# Mutating a minibinder against a YbaK domain protein

The target is a YbaK/proline--tRNA ligase associated domain protein from Thomasclavelia ramosa, or possibly one domain of it.

Target sequence: MDIYKFLTQLGIDYQKINHQSVSTVEEAMFINEQIDGVACKNLFLKSSDKQFFIYMMTVERRADLKYIAKQIGSKRLSFASDEELVELLKLIPGSVTPLGIINDNKRVKILIDRELRAQRLLIHPNINTATISITYDDLLLFINACGNEYLII

The binder has 70 residues and three helices.

Starting binder sequence: FYSDGEMYLDEFDQYRDEMSSSEIKKFEKKAEKYFDRLFKRIKKLDDPKRAERLYERVKKVYRKLMRKIN

Structure prediction before any mutation:
Amino acid sequence: MDIYKFLTQLGIDYQKINHQSVSTVEEAMFINEQIDGVACKNLFLKSSDKQFFIYMMTVERRADLKYIAKQIGSKRLSFASDEELVELLKLIPGSVTPLGIINDNKRVKILIDRELRAQRLLIHPNINTATISITYDDLLLFINACGNEYLII
Amino acid sequence: FYSDGEMYLDEFDQYRDEMSSSEIKKFEKKAEKYFDRLFKRIKKLDDPKRAERLYERVKKVYRKLMRKIN
Repeated sequence: MDIYKFLTQLGIDYQKINHQSVSTVEEAMFINEQIDGVACKNLFLKSSDKQFFIYMMTVERRADLKYIAKQIGSKRLSFASDEELVELLKLIPGSVTPLGIINDNKRVKILIDRELRAQRLLIHPNINTATISITYDDLLLFINACGNEYLII
Repeated sequence: FYSDGEMYLDEFDQYRDEMSSSEIKKFEKKAEKYFDRLFKRIKKLDDPKRAERLYERVKKVYRKLMRKIN
């Protein structure tokens, strides 16, 4: 599915820049200087019972996996494999993004750190050589249009 | 944006006291596979100076993780 066409059909306004692939937080912060929004980490996680999640948080903090597990009622979280990323979301390694759920059969749940509310969010449009900026409210519109579940934690 | 492998440090640090020896070996194999792929992606970057900087950063993360496991 063409992610740009899908966003446009939903009436979602986005800013976009193209760049070389980004692999580190420092590189993400440099991109952030060129486009409005907060840089996000997107962690592709699974629970011990094979439920899958994308957790979105600011790049400035380390993930607290035990806290996240507690909020969703899971005993333990691990990150999902690259093979699972390709299979469920059709994404290459290094391009984890909530926008990948356009390719999902409603299996992946989006977990959004409450710090991201009311912000513009910098995320990959399913490739790691571009970044778009959309609002938090438009992200929720996108998730709802795909029909995946989400939770603010 | 995706981390330089620091998630594996976070996972191990937070769960290591709850892992059996067998779970630690499975985790180690998963981490080694991820880092091998990450190093290969870094070697394919067009800018050799950027590739070298990223390689050294990721190598530090990997060595730190392996030291904690062993």

The target's site includes the stretch from Q20 to A28, another from R62 to K66, and a third from R76 to E83 that contains a short strand. All structures and outcomes here come from computation and have not been checked by experiment. Mutations are always in the binder, and each mutant is compared with the parent, meaning the best design so far.

## K43->A

Should you prioritize K43->A when choosing binders to make? There is no particular reason to, as predicted binding is about unchanged. Neither lysine nor alanine at this helix 2 position makes lasting contact with the target. The parent stays.

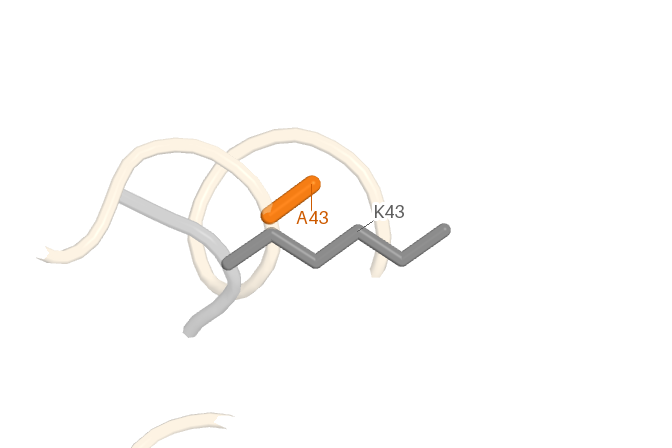
K43->A, with the old side chain gray and the new one orange; target residues, blue in these close-ups, are too distant to appear. Each close-up shows one of several predicted models, with close polar atoms joined by dashes; the text counts only contacts that most of the models share.

## E11->I and R37->N

Does pairing E11->I with R37->N improve binding, or is it a liability? It is a predicted liability, and is dropped. In helix 1, isoleucine keeps the glutamate's packing against target L65 and S78 and adds F79. In helix 2, the short, neutral asparagine loses the arginine's salt bridges to target D82 and E83. That loss is a plausible cause, though either mutation could contribute.

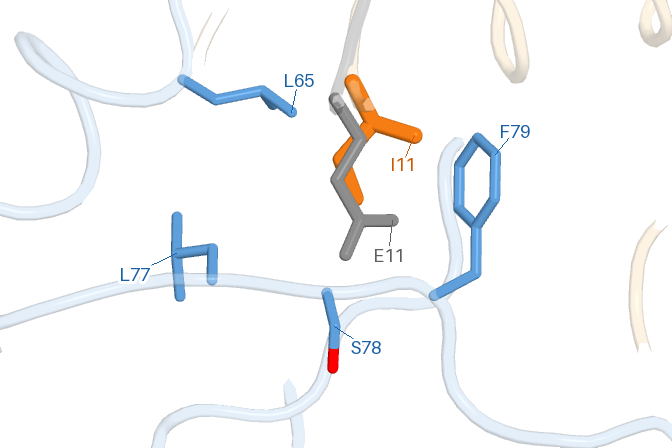
E11->I beside target L65, L77, S78 and F79.

## M19->H and L54->I

Would a mutant with M19->H and L54->I bind better or worse than the parent? Far worse, by prediction, so the parent stands. Binder M19, in a loop, rests against target R76, and L54, in helix 3, against target T24. The mutant cannot be placed reliably on the target, so contacts cannot tell us which mutation matters.

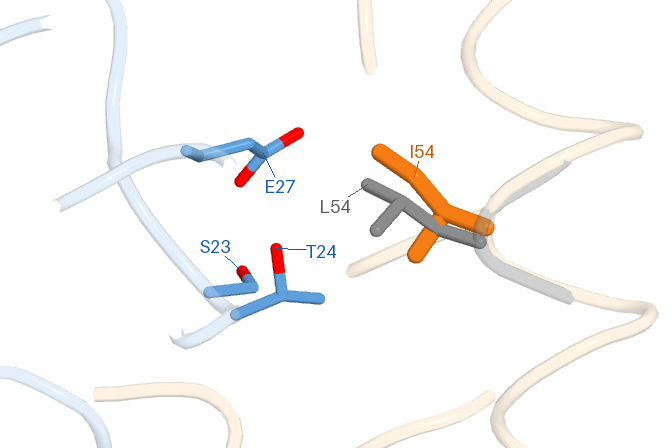
L54->I near target S23, T24 and E27, with the mutant laid onto the parent's pose.

## D10->E

Is D10->E worth prioritizing? Not especially: modelled binding is about the same. The longer acid in helix 1 still lies against target R62 but loses the salt bridge, while binder Y34 gains contact with target D82. That salt bridge seems dispensable, and the parent stays.

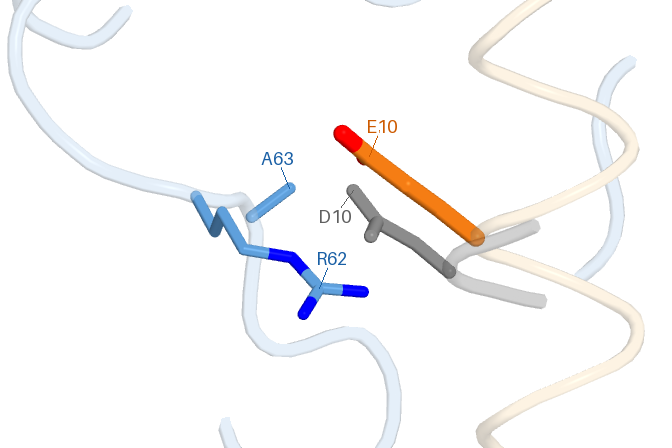
D10->E beside target R62 and A63.

## Y15->N

Is Y15->N a help or a liability? It helps predicted binding, and this mutant becomes the parent. The helix 1 tyrosine packs against target L65, K66 and R76 and hydrogen-bonds to the backbone of L77. Asparagine keeps only the R76 contact and the L77 bond. Nearby, binder E18 trades its salt bridge with target K66 for a backbone hydrogen bond to R76, and binder M19 eases away from R76. Perhaps a small polar side chain lets the helix settle better against the strand.

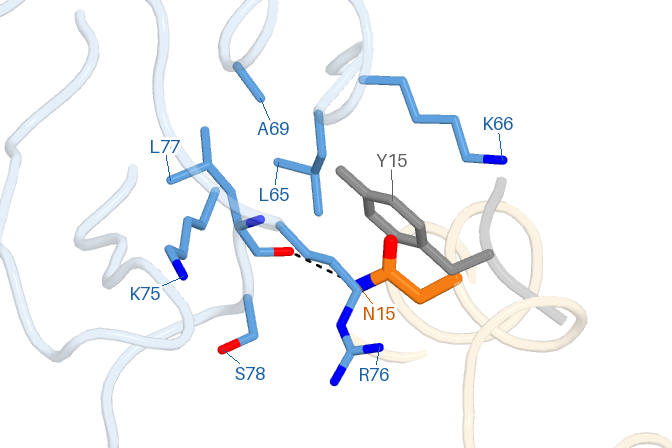
Y15->N among target L65, K66, R76, L77 and S78.

## Y2->V, E18->D and R41->H

Would Y2->V, E18->D and R41->H together bind better or worse? The prediction is far worse, and none is kept. Binder Y2, in the opening loop, packs against target K41 and L43, whereas valine only grazes target S23. Position 18 keeps its backbone bond, and position 41 in helix 2 swaps a faint touch on target P93 for one on S21. Binder R57 also loses its salt bridge to target E26. The lost aromatic packing may matter, but it is not tested alone.

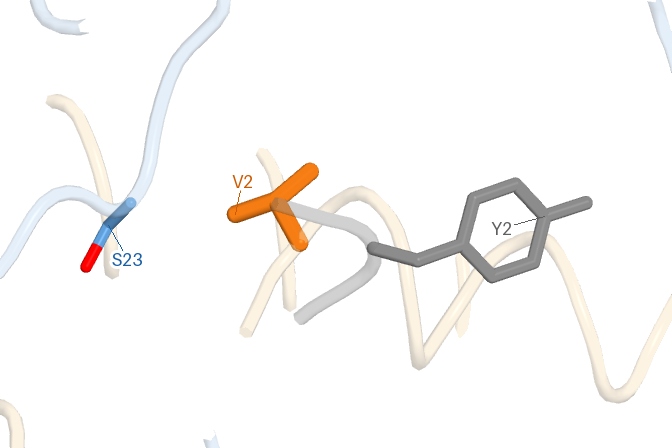
Y2->V near target S23, with the old binder laid onto the new pose.

## M7->K and L9->I

Should M7->K with L9->I be a priority? Yes, computed binding rises, giving a new parent. In helix 1, lysine packs against target F79 as methionine does, presumably through its hydrocarbon stem. Position 9 stays clear of the target, and binder F1 loses contact with target V22. These contacts do not explain the gain.

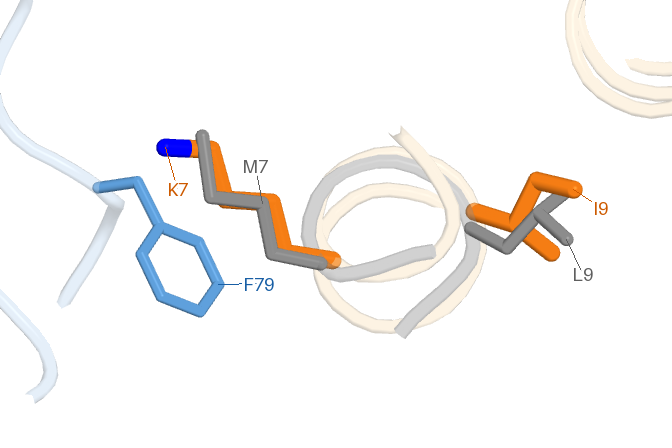
M7->K and L9->I, with target F79.

## A31->V and K33->R

Do A31->V and K33->R improve binding or harm it? Neither, in the model, so the parent stays. Both lie in helix 2, where position 31 remains out of contact. Lysine 33 only brushes target E83, while arginine forms a salt bridge with it, to no evident net benefit.

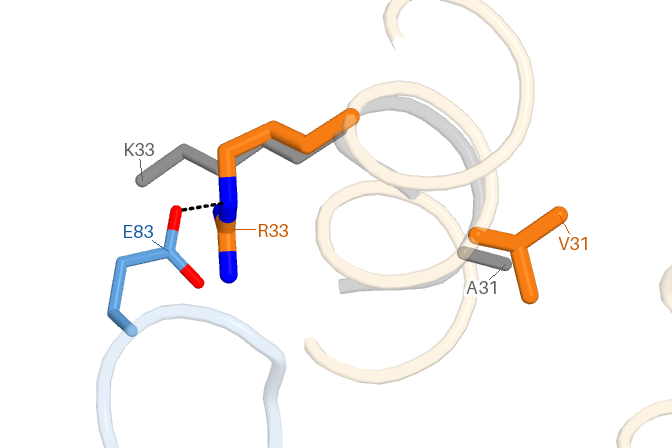
K33->R and A31->V, with target E83.

## N15->Y, Y34->H and R63->E

How would N15->Y, Y34->H and R63->E compare with the parent? The mutant is expected to bind worse and is set aside. Tyrosine 15 regains its packing on target L65 and K66, and binder E18 reverts to its K66 salt bridge. In helix 2, histidine 34 hydrogen-bonds to target D82, which tyrosine only skims. Position 63 in helix 3 makes no steady contact. Since Y15->N helps alone, its reversal is the likeliest cause.

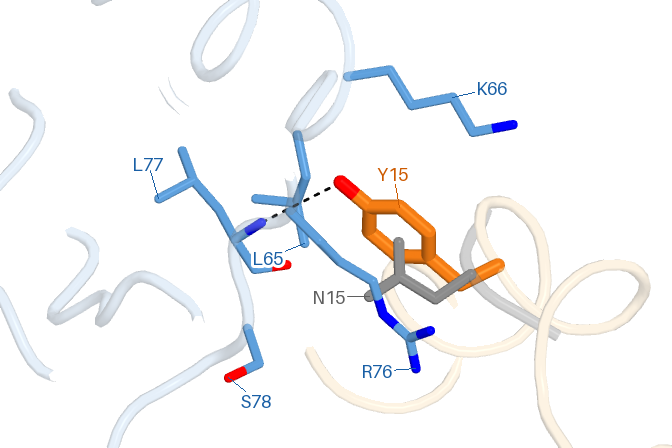
N15->Y among target L65, K66, R76, L77 and S78.

## N15->P, Y34->L and R57->E

Does a mutant with N15->P, Y34->L and R57->E deserve priority? No, predicted binding falls sharply, with no dependable placement on the target, and the parent is retained. Proline tends to break helices and cannot offer asparagine's side-chain hydrogen bonding near target L77. Leucine is a nonpolar neighbor for target D82. Glutamate reverses the charge of binder R57, which bonds to the backbone of target S23 and packs on T24. Any of these could be responsible.

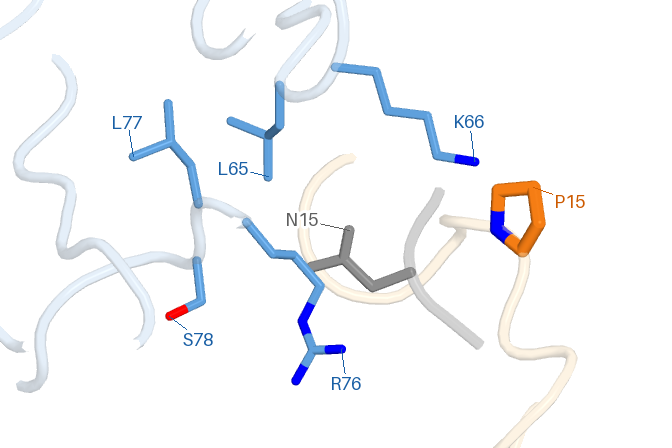
N15->P near target L65, R76 and L77, with the mutant laid onto the parent's pose.

## E11->Y

Is E11->Y an improvement or a liability? It is a severe predicted liability and is dropped; the model finds no convincing bound arrangement. In this parent, binder E11 fits against target L65, S78 and F79 and hydrogen-bonds to the F79 backbone. A bulky ring probably cannot reproduce that close polar fit. Isoleucine, part of an earlier weaker mutant, could not form such a side-chain bond either.

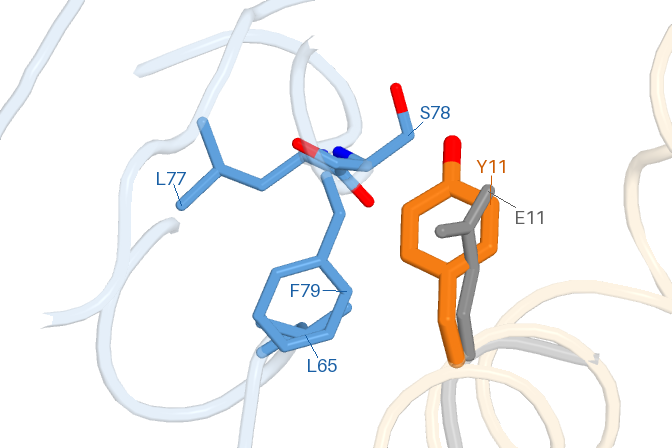
E11->Y near target L65, S78 and F79, with the mutant laid onto the parent's pose.

## K7->Q and R57->A

Would K7->Q with R57->A bind better or worse? Far worse, according to the prediction, so the parent holds. Glutamine 7 still packs on target F79, but alanine 57 loses both the hydrogen bond to the target S23 backbone and the contact with T24. This points toward the arginine, although removing the charge at position 7 may also count.

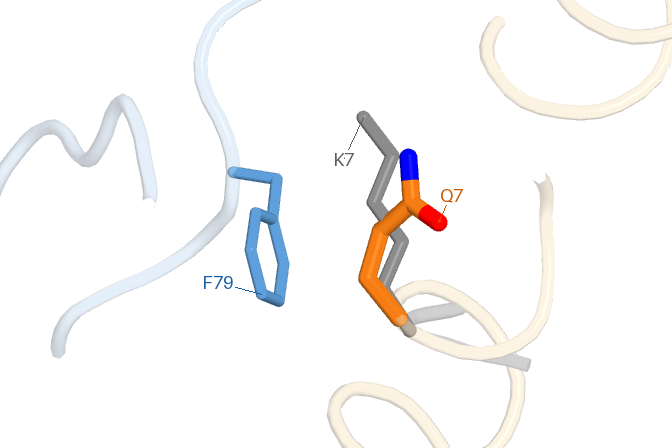
K7->Q beside target F79.

## S3->D

Is there reason to prioritize S3->D? Not on its own, as modelled binding hardly moves and the parent stays. Serine in the opening loop has no steady contact, and aspartate only brushes target S23 and G94. Binder E18 gains some packing on target R76.

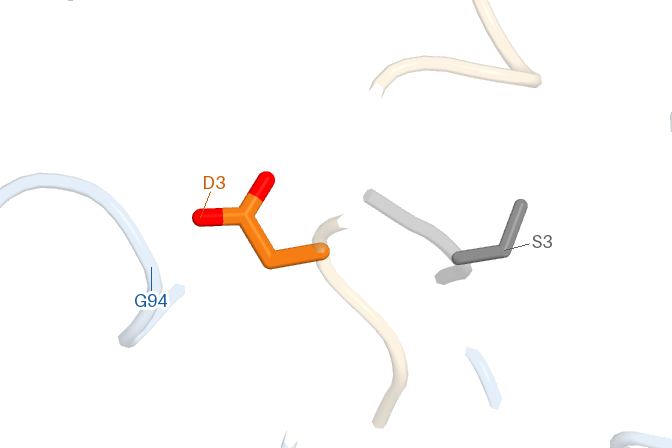
S3->D near target G94, with the old binder laid onto the new pose.

## F1->S and K33->R

Do F1->S and K33->R help or hurt? The pair is predicted to be neutral and is not kept. Binder F1 by now only skims target C40, K41, V59 and G94, and serine gives up even that. Binder Y2 picks up contacts with target F79 and the A63 backbone, which may compensate. Arginine 33 again pairs with target E83.

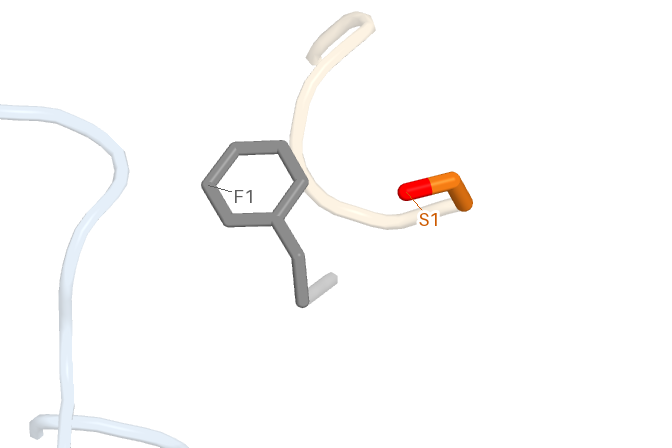
F1->S, with the old binder laid onto the new pose and no target residue close enough to draw.

## S3->D, K33->R and Y34->H

Would combining S3->D, K33->R and Y34->H bind better or worse? Better, by prediction, and this mutant becomes the parent. Aspartate 3 grazes target G94, and arginine 33 forms its salt bridge with target E83. Histidine 34 hydrogen-bonds to and packs against target D82, and binder R37 now packs there too. Hydrogen-bond donors suit this acidic patch. Histidine is a tempting explanation, since the other mutations appear in neutral mutants, but it is never tested alone.

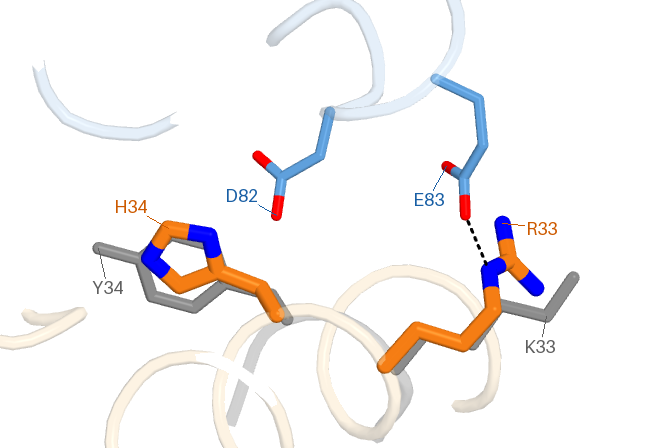
Y34->H and K33->R beside target D82 and E83.

## M19->A

Should M19->A move up your list? No, expected binding falls, so methionine stays. Both side chains only brush target R76, but with alanine, neighboring binder E18 loses its backbone hydrogen bond to R76. Methionine may help hold this loop in shape.

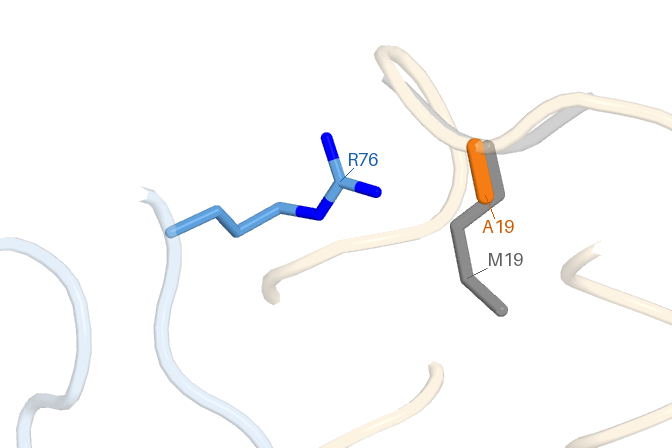
M19->A near target R76.

## Q14->R, E18->N and K30->P

Are Q14->R, E18->N and K30->P together an asset or a liability? They are a large predicted liability, leaving no trustworthy placement, and are discarded. In the parent, binder Q14 hydrogen-bonds to the backbones of target A63 and L65, and its own backbone bonds to K66. Binder E18 bonds to target R76, and K30 to the target F79 backbone. Arginine may be too long for position 14 and proline may distort helix 2, but their effects cannot be separated.

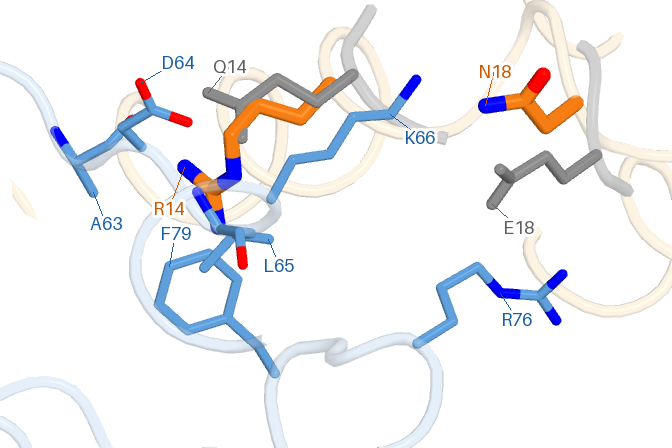
Q14->R and E18->N near target A63, L65, K66, R76 and F79, with the mutant laid onto the parent's pose.

## The best design

The best design carries S3->D, M7->K, L9->I, Y15->N, K33->R and Y34->H. It is predicted to bind far better than the starting design, with a confidently modelled interface.

Final binder sequence: FYDDGEKYIDEFDQNRDEMSSSEIKKFEKKAERHFDRLFKRIKKLDDPKRAERLYERVKKVYRKLMRKIN

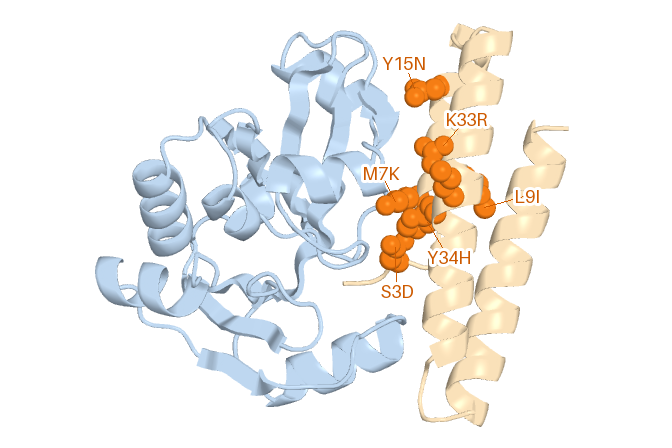
The final complex, with the target pale blue, the binder pale orange and side chains that differ from the start as orange spheres.

## What this target wants

The predictions favor polar side chains that reach the target's exposed backbone. Binder Q14 meets target A63 and L65, N15 meets L77, and E11 and K30 meet F79. Single mutations give the clearest support to glutamate at 11, asparagine at 15 and methionine at 19, beside the E18 backbone bond to target R76.

Around this core, the favored design complements charge. Binder R33, H34 and R37 face target D82 and E83, while binder D10, E23 and R50 pair with target R62, R76 and E27, respectively. The long side chains of binder K7 and R57 lie against target F79 and T24, and binder Y2 covers target S23 to V25. These roles are less certain, as most are changed only in combination or not at all.

The predictions disfavor tyrosine at 11 or 15 and alanine at 19, and suggest caution with helix prolines or replacing Y2, R37 or R57. Positions 3 and 43 appear tolerant, and extra packing or another salt bridge does not by itself ensure better predicted binding.